# Designing a minibinder against a McjB C-terminal domain protein

The target is the microcin J25-processing protein McjB C-terminal domain-containing protein from Pseudomonas.

Target sequence: MNRDELMNLFDPMQEAELECDGFSRVVASVLIEKGLKPTLMAGTLTIRDRSVQPHFWVTFDGWTIDYQVRRWLGNEPWIPHGVFHQSDTEAVYAGTEVAAYVIPTGIRTLMLMSTKDLISQSQG

Starting binder: MSEELQKAREKVLSLLEKIRSPKRSREEKEKLVKELKRVLQEVVTKGDAEDFDEDEAFKIILN

A model of the two together, with the target as the first chain:
Amino acid sequence: MNRDELMNLFDPMQEAELECDGFSRVVASVLIEKGLKPTLMAGTLTIRDRSVQPHFWVTFDGWTIDYQVRRWLGNEPWIPHGVFHQSDTEAVYAGTEVAAYVIPTGIRTLMLMSTKDLISQSQG
Amino acid sequence: MSEELQKAREKVLSLLEKIRSPKRSREEKEKLVKELKRVLQEVVTKGDAEDFDEDEAFKIILN
Repeated sequence: MNRDELMNLFDPMQEAELECDGFSRVVASVLIEKGLKPTLMAGTLTIRDRSVQPHFWVTFDGWTIDYQVRRWLGNEPWIPHGVFHQSDTEAVYAGTEVAAYVIPTGIRTLMLMSTKDLISQSQG
Repeated sequence: MSEELQKAREKVLSLLEKIRSPKRSREEKEKLVKELKRVLQEVVTKGDAEDFDEDEAFKIILN
């Protein structure tokens, strides 16, 4: 998959309001279901004088997939977001691989629904 | 299914029932959704989520 295809898959997941752990685990699950081999990572993210730990992200085919950087480290133009090459940014990722697996469809669907959709869809 | 996983599943179903209630305010439902998201993420972190899809209540809500 190229960058645009990855962005098309994962840009909509921003509505889910997940923490970095949950978001990254869903990203990994989606890629595994497609027969791909992502790496789920846990560790420390540092940009200039700001850091977050624990932090979770996914790497795949040279891409870093991390939609949660700005949640923790700010919205300045030098703060990356989405799908990018780490080497094109000031971000320093230090971590280890953690086990990833396919999340069952029911749980994944609930995790990916926005608060608005959960309230609207659940009204009888 | 472990006892912990079964309890988490029951909590998810209970939260979904409360979120569906027409008598709860939007503000209450938003808090319940945050709790639902927290529980779901805990289940996924433990890696024991394999049987959640088999519940008919999930199928009704997701359709």

All structures and binding changes described here are computed predictions, not observations.

## Step 1: L40W

Leu40, on binder helix 2, rests against the target's Leu110 and Met111. Per the model, binding after L40W moves sharply downward, and the starting design remains the incumbent. The variant cannot be placed reliably on the target, so its contacts are unknown. Tryptophan is probably too bulky for this nonpolar site.

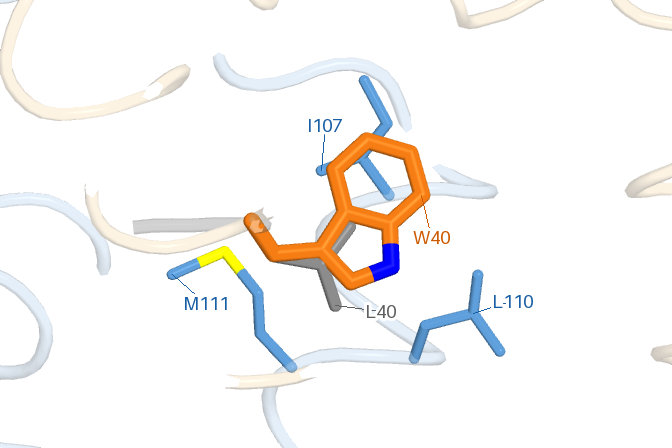
L40W beside target Ile107, Leu110 and Met111, with the old side chain gray, the new one orange and target residues blue. The close-ups each come from a single predicted structure, whose polar contacts are dashed; the text follows the consensus of the predictions, so the two can differ.

## Step 2: A49G

Ala49, on binder helix 3, only grazes target Pro104 and Ile107. With A49G applied, predicted binding is roughly maintained, and the swap is not kept. Glycine brushes target Tyr101 and Pro104, and the missing methyl group apparently contributes little.

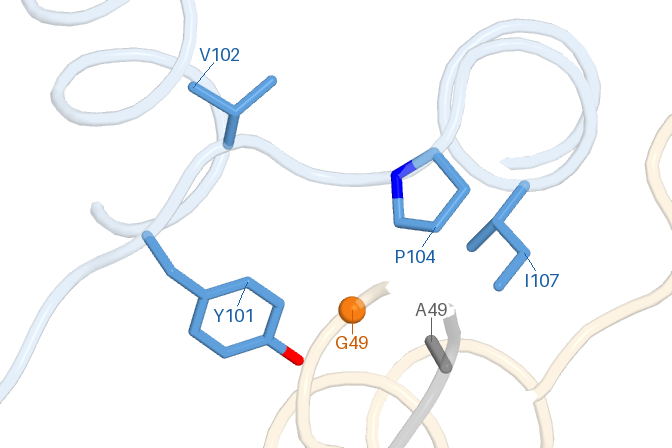
A49G with target Tyr101, Pro104 and Ile107.

## Step 3: K37W

On binder helix 2, Lys37 hydrogen-bonds to the target backbone at Ala16, Met111 and Met113, and leans on Met111. Assuming the binder acquires K37W, the complex is expected to be far less stable, so the incumbent stays.

Tryptophan lies against target Glu17, Ser114, Thr115 and Leu118, but the lysine's bonds vanish, as does the bond from binder Gln41 to the backbone of target Glu19. An ammonium group can serve several backbone carbonyls at once, which an indole ring likely cannot make up for.

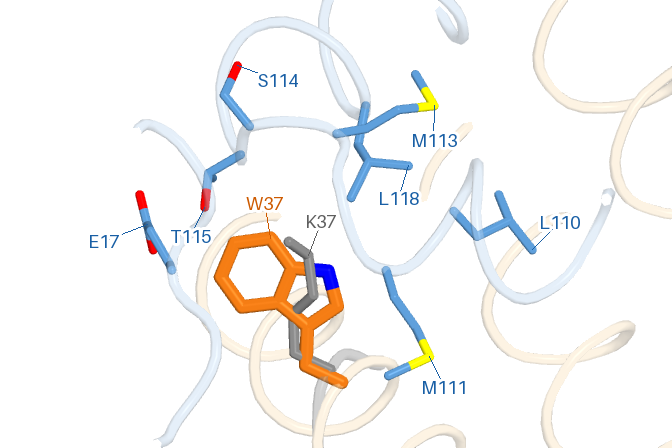
K37W with target Glu17, Met111, Met113 and Thr115.

## Step 4: D53E

Asp53, on binder helix 3, touches target Pro104 and hydrogen-bonds to the backbone of Thr105 and Gly106. For D53E, the computed binding verdict is favorable, and this design becomes the incumbent.

Glu53 itself holds no steady contact. Instead, binder Glu54 meets target Pro104 and bonds to the Gly106 backbone, while binder Glu50 reaches target Tyr101. The gain may come from helix 3 settling differently, still offering a carboxylate to the exposed amides at the start of a target helix.

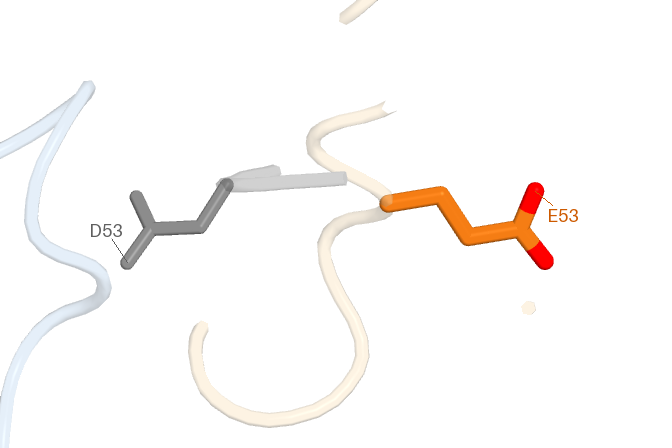
D53E, with the old binder laid onto the new pose.

## Step 5: V33N, T45D and A49Y

Binder Val33, on helix 2, contacts target Thr115 and Leu118, while binder Thr45 and Ala49 touch target Asp21 and Tyr101, respectively. If these swaps are tested together, they should come out behind the incumbent in predicted binding, and none is kept.

Asn33 adds a hydrogen bond to Thr115, and Tyr49 covers target Pro104 and Ile107. Asp45 forms a salt bridge with target Arg25 but sits near the likewise negative Asp21. Charge repulsion and a polar amide against Leu118 are both plausible costs.

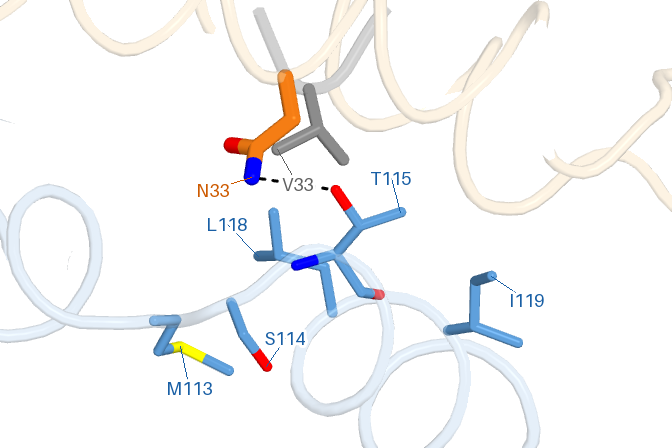
V33N with target Thr115, Leu118 and Ile119.

## Step 6: L40A, G47A and A49I

Binder Leu40 nestles among target Ile107, Leu110 and Met111. The binder's loop residue Gly47 skims target Tyr101, which Ala49 also contacts. Per the model, binding after these swaps moves neither clearly up nor down, and the incumbent stays.

Ala40 gives up most of the leucine's contact, while Ala47 and Ile49 press on Tyr101 and Ile49 reaches target Pro104. These gains may offset the loss, or position 40 may simply tolerate shrinking better than growing.

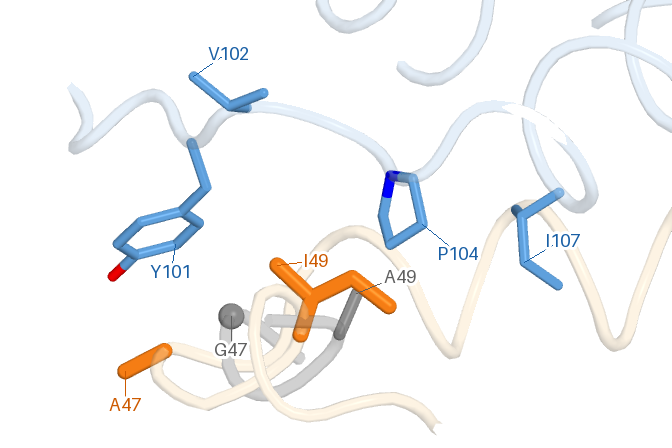
A49I and G47A with target Tyr101, Pro104 and Ile107.

## Step 7: K29S, V33R and V44L

Along binder helix 2, Lys29 touches target Ile119, and Val33 touches target Thr115 and Leu118. Val44 fits against target Arg25, Ile103 and Met111, its backbone bonding to Tyr101. With all three swaps applied, modelled binding is greatly reduced, and they are dropped.

Ser29 loses Ile119, Arg33 gains a salt bridge to target Glu17, and Leu44 spreads onto target Tyr101 and Ile107. Binder Gln41, Glu50 and Glu54 each lose packing, so the larger side chains may displace the binder.

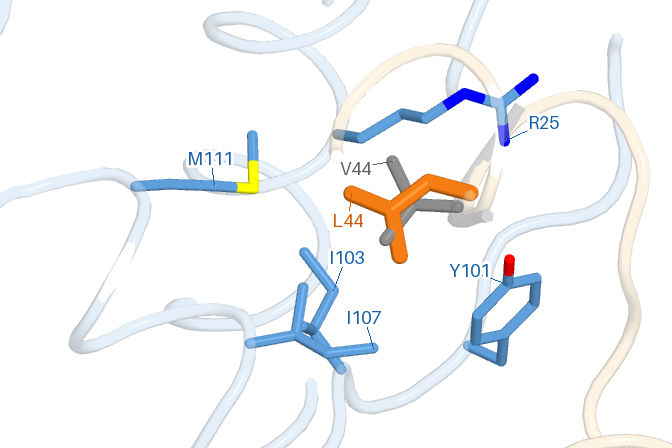
V44L with target Arg25, Tyr101, Ile103 and Met111.

## Step 8: V33D, G47L and F58Y

Binder Val33 sits on target Thr115 and Leu118, and binder Gly47 scarcely reaches target Tyr101. Phe58, on binder helix 4, meets target Gly106 and Leu110. With these swaps, the complex is expected to be much less stable, so the incumbent holds.

Asp33 hydrogen-bonds to Thr115 but leaves Leu118, Leu47 finds no lasting partner, and Tyr58 leaves Leu110. The new polar bonds probably fail to repay the lost hydrophobic contact.

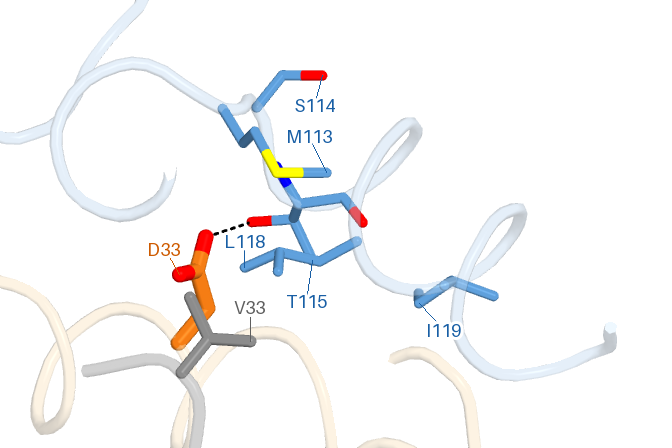
V33D with target Ser114, Thr115 and Leu118.

## Step 9: E50W, F52D and L62Q

Binder Glu50 and Phe52 touch target Tyr101 and Ile107, respectively. Leu62, on binder helix 4, lies against target Gly106 and Leu110, its backbone bonding to Gln121. Looking at this trio, the predicted binding verdict is unfavorable, and it is set aside.

Trp50 shifts to target Pro104 and Ile107, Asp52 disengages, and Gln62 trades Leu110 for a hydrogen bond to target Thr109. Binder Glu54 also loses its bond to Gly106. Making two hydrophobic contact residues polar is a likely cost.

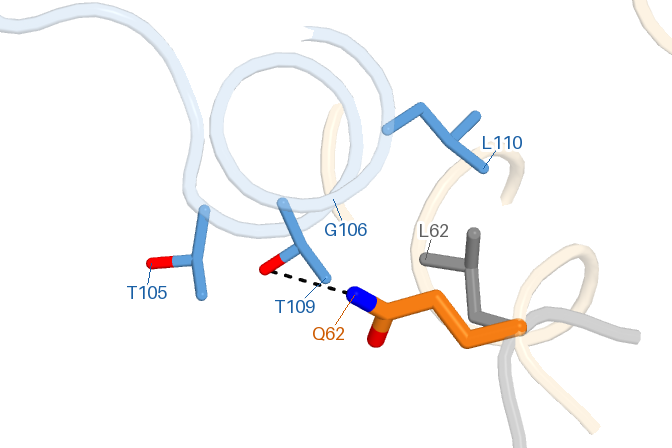
L62Q with target Gly106, Thr109 and Leu110.

## Step 10: I19T, A49K and E54N

Ile19, on binder helix 1, lightly touches target Leu118 and Ile119, and binder Ala49 meets target Tyr101. Binder Glu54 rests on target Pro104 and Gly106 and bonds to the Gly106 and Ile107 backbone. If tested, this combination is predicted to finish behind the incumbent, which stays.

Thr19 contacts Ile119 and Lys49 retains Tyr101, but Asn54 lets go. Losing the carboxylate at the start of the target helix may be responsible, although that swap is not isolated.

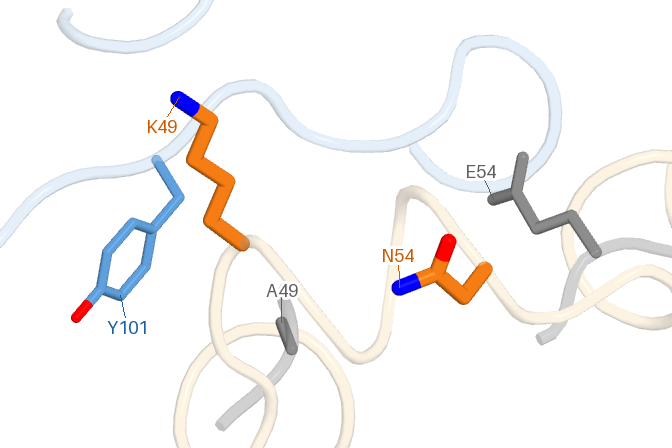
E54N and A49K with target Tyr101, the old binder laid onto the new pose.

## Step 11: V44M

Binder Val44, seated against target Arg25, Ile103 and Met111, now changes alone. Per the model, binding after V44M moves downward, so valine stays. Methionine keeps the backbone bond to target Tyr101 and adds packing there, but loses Arg25. Consistent with the leucine variant, the site seems to prefer a compact, beta-branched side chain.

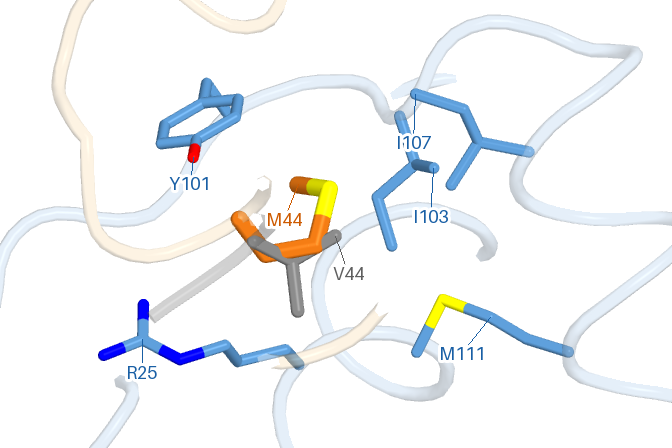
V44M with target Arg25, Tyr101, Ile103 and Met111.

## Step 12: E10D

Glu10, on binder helix 1, has no persistent contact with the target. With E10D applied, computed binding is essentially maintained, and the incumbent is unchanged. Aspartate also stays clear of the target and carries the same charge, which likely explains the indifference.

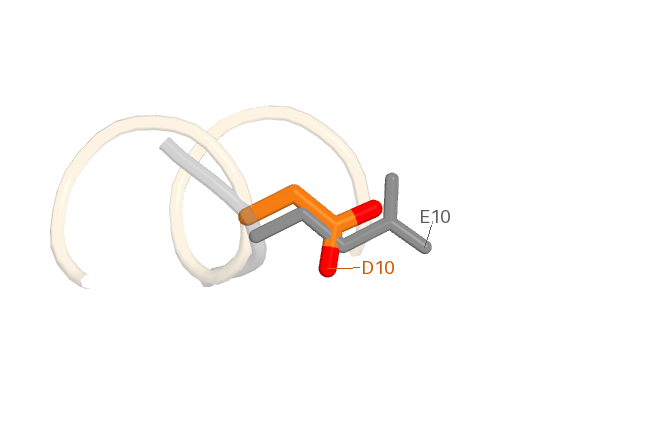
E10D on the binder.

## Step 13: L32A, T45S and D51E

Binder Thr45 touches target Asp21, whereas binder Leu32 and Asp51 make no steady contact. Assuming the binder acquires these swaps, the complex is predicted to be more stable, and all three enter the incumbent.

Ser45 hydrogen-bonds to Asp21, while Ala32 and Glu51 remain unengaged. Binder Glu53 takes over target Pro104 from binder Glu54 and bonds to the backbone of target Gly106. A small hydroxyl suits a neighboring carboxylate, but indirect effects of the other swaps could matter as much.

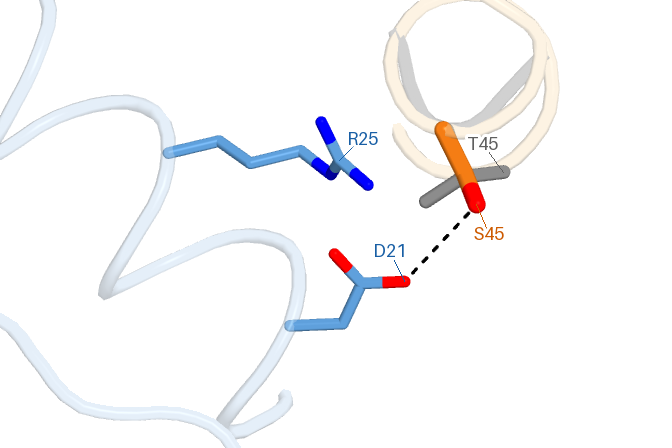
T45S with target Asp21 and Arg25.

## Step 14: F52M

Phe52, on binder helix 3, leans on target Ile107. For F52M, the modelled binding verdict is neutral, and phenylalanine is retained. Methionine makes the same contact, suggesting that a nonpolar side chain serves here without being aromatic.

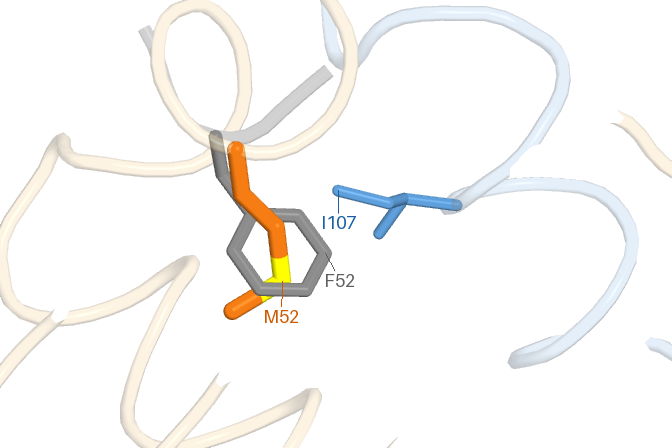
F52M with target Ile107.

## Step 15: K29F

Binder Lys29 lies against target Ile119. If K29F is tested, it is expected to trail the incumbent, so lysine stays. The ring contacts target Thr115, Leu118 and Ile119, but binder Val33 loses Thr115, and binder Lys37 loses its packing and hydrogen bond with target Met111. The local gain seems to come at the expense of contacts farther along helix 2.

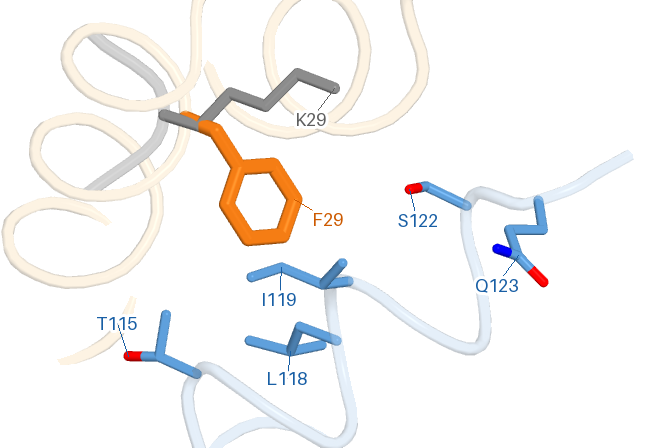
K29F with target Thr115, Leu118 and Ile119.

## Step 16: V33M, S45G and D48W

Binder Val33 contacts target Thr115 and Leu118, binder Ser45 bonds to target Asp21, and binder Asp48 grazes target Tyr101. With these swaps applied, predicted binding is severely reduced, and none carries forward.

Met33 keeps the valine's partners, Gly45 loses the bond, and Trp48 finds no stable contact. Binder Lys37, Phe52 and Glu53 also lose interactions. Glycine removes a hydroxyl and may loosen helix 2, though the blame cannot be assigned to one swap.

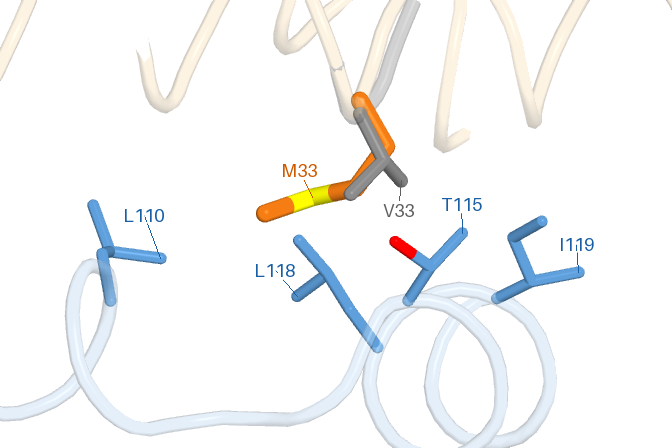
V33M with target Thr115, Leu118 and Ile119.

## Step 17: N63L

Asn63, at the binder's C-terminus, makes only glancing contact with target Thr105 and Gly106. Once the binder acquires N63L, the complex is expected to be more stable, and the swap joins the incumbent.

Leu63 settles on Gly106. Binder Leu62 and Ile19 gain contact with target Leu110 and Leu118, respectively, though binder Arg20 leaves target Ser122. Glycine leaves the target's backbone accessible, and leucine plausibly extends the nonpolar cover over it.

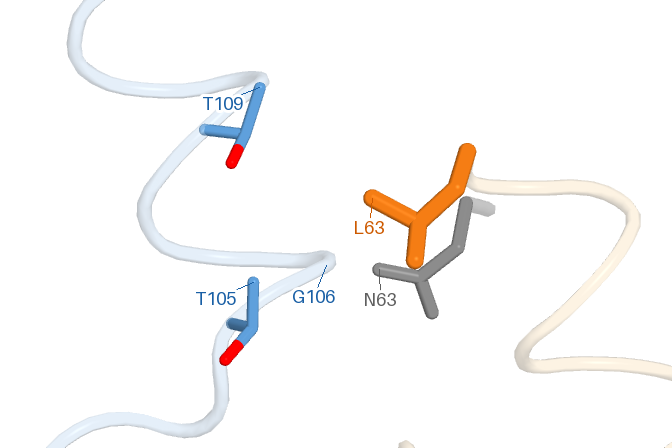
N63L with target Thr105, Gly106 and Thr109.

## Step 18: I19W

Binder Ile19 now rests on target Leu118. Per the model, binding after I19W moves steeply downward, and the swap is discarded.

Tryptophan keeps Leu118, bonds to its backbone and reaches target Gln121 and Ser122. However, binder Leu16, Lys29 and Lys37 lose their packing against target Leu110, Ile119 and Met111, respectively. The large ring probably wedges the surrounding interface apart.

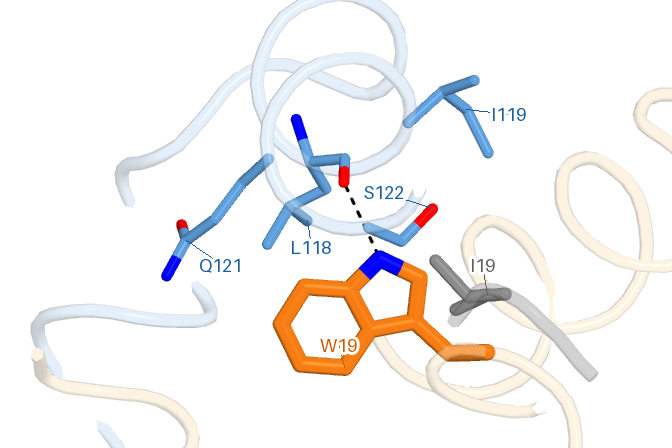
I19W with target Leu118, Ile119, Gln121 and Ser122.

## The resulting design

The best design overall comes from step 17 and carries L32A, T45S, D51E, D53E and N63L. Its predicted binding is far better than that of the starting binder, and its interface is modelled with confidence.

Final binder: MSEELQKAREKVLSLLEKIRSPKRSREEKEKAVKELKRVLQEVVSKGDAEEFEEDEAFKIILL

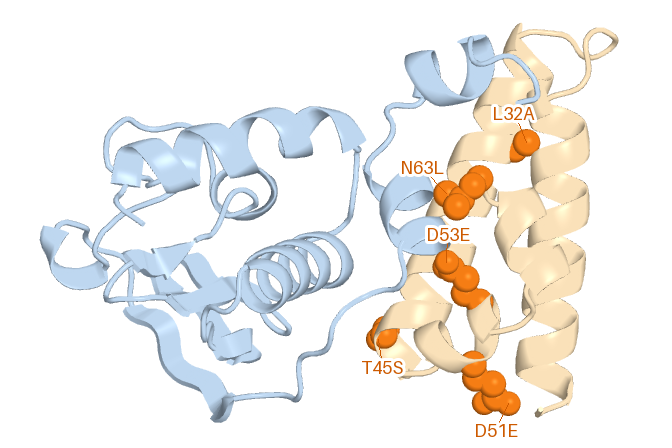
The whole final complex, with the target pale blue, the binder pale orange and side chains that differ from the start as orange spheres.

## What this target wants from a binder

The predictions favor an interface built around binder helix 2. Position 37 is well served by lysine, bonding to the target backbone at Ala16, Met111 and Met113. Position 44 favors compact valine, and position 40 accommodates leucine but not tryptophan. A small hydroxyl at 45, facing target Asp21, and valine at 33, facing target Thr115 and Leu118, also appear suitable, although that evidence comes only from combined swaps. Binder Gln41 bonds to the backbone of target Glu19 but is never varied.

Around this core, the predictions favor an acidic side chain at binder position 53 or 54, meeting the backbone of target Gly106 and Ile107. They also favor nonpolar side chains at binder positions 52, 62 and 63, covering target Gly106, Ile107 and Leu110.

The clearest things to avoid are large aromatic rings at binder positions 19, 29, 37 and 40, and a longer side chain at 44. Less certainly, the predictions disfavor a negative charge beside target Asp21 and polar replacements for hydrophobic contacts. A swap that gains contacts of its own can still lower predicted binding when the rest of the interface gives up its hold.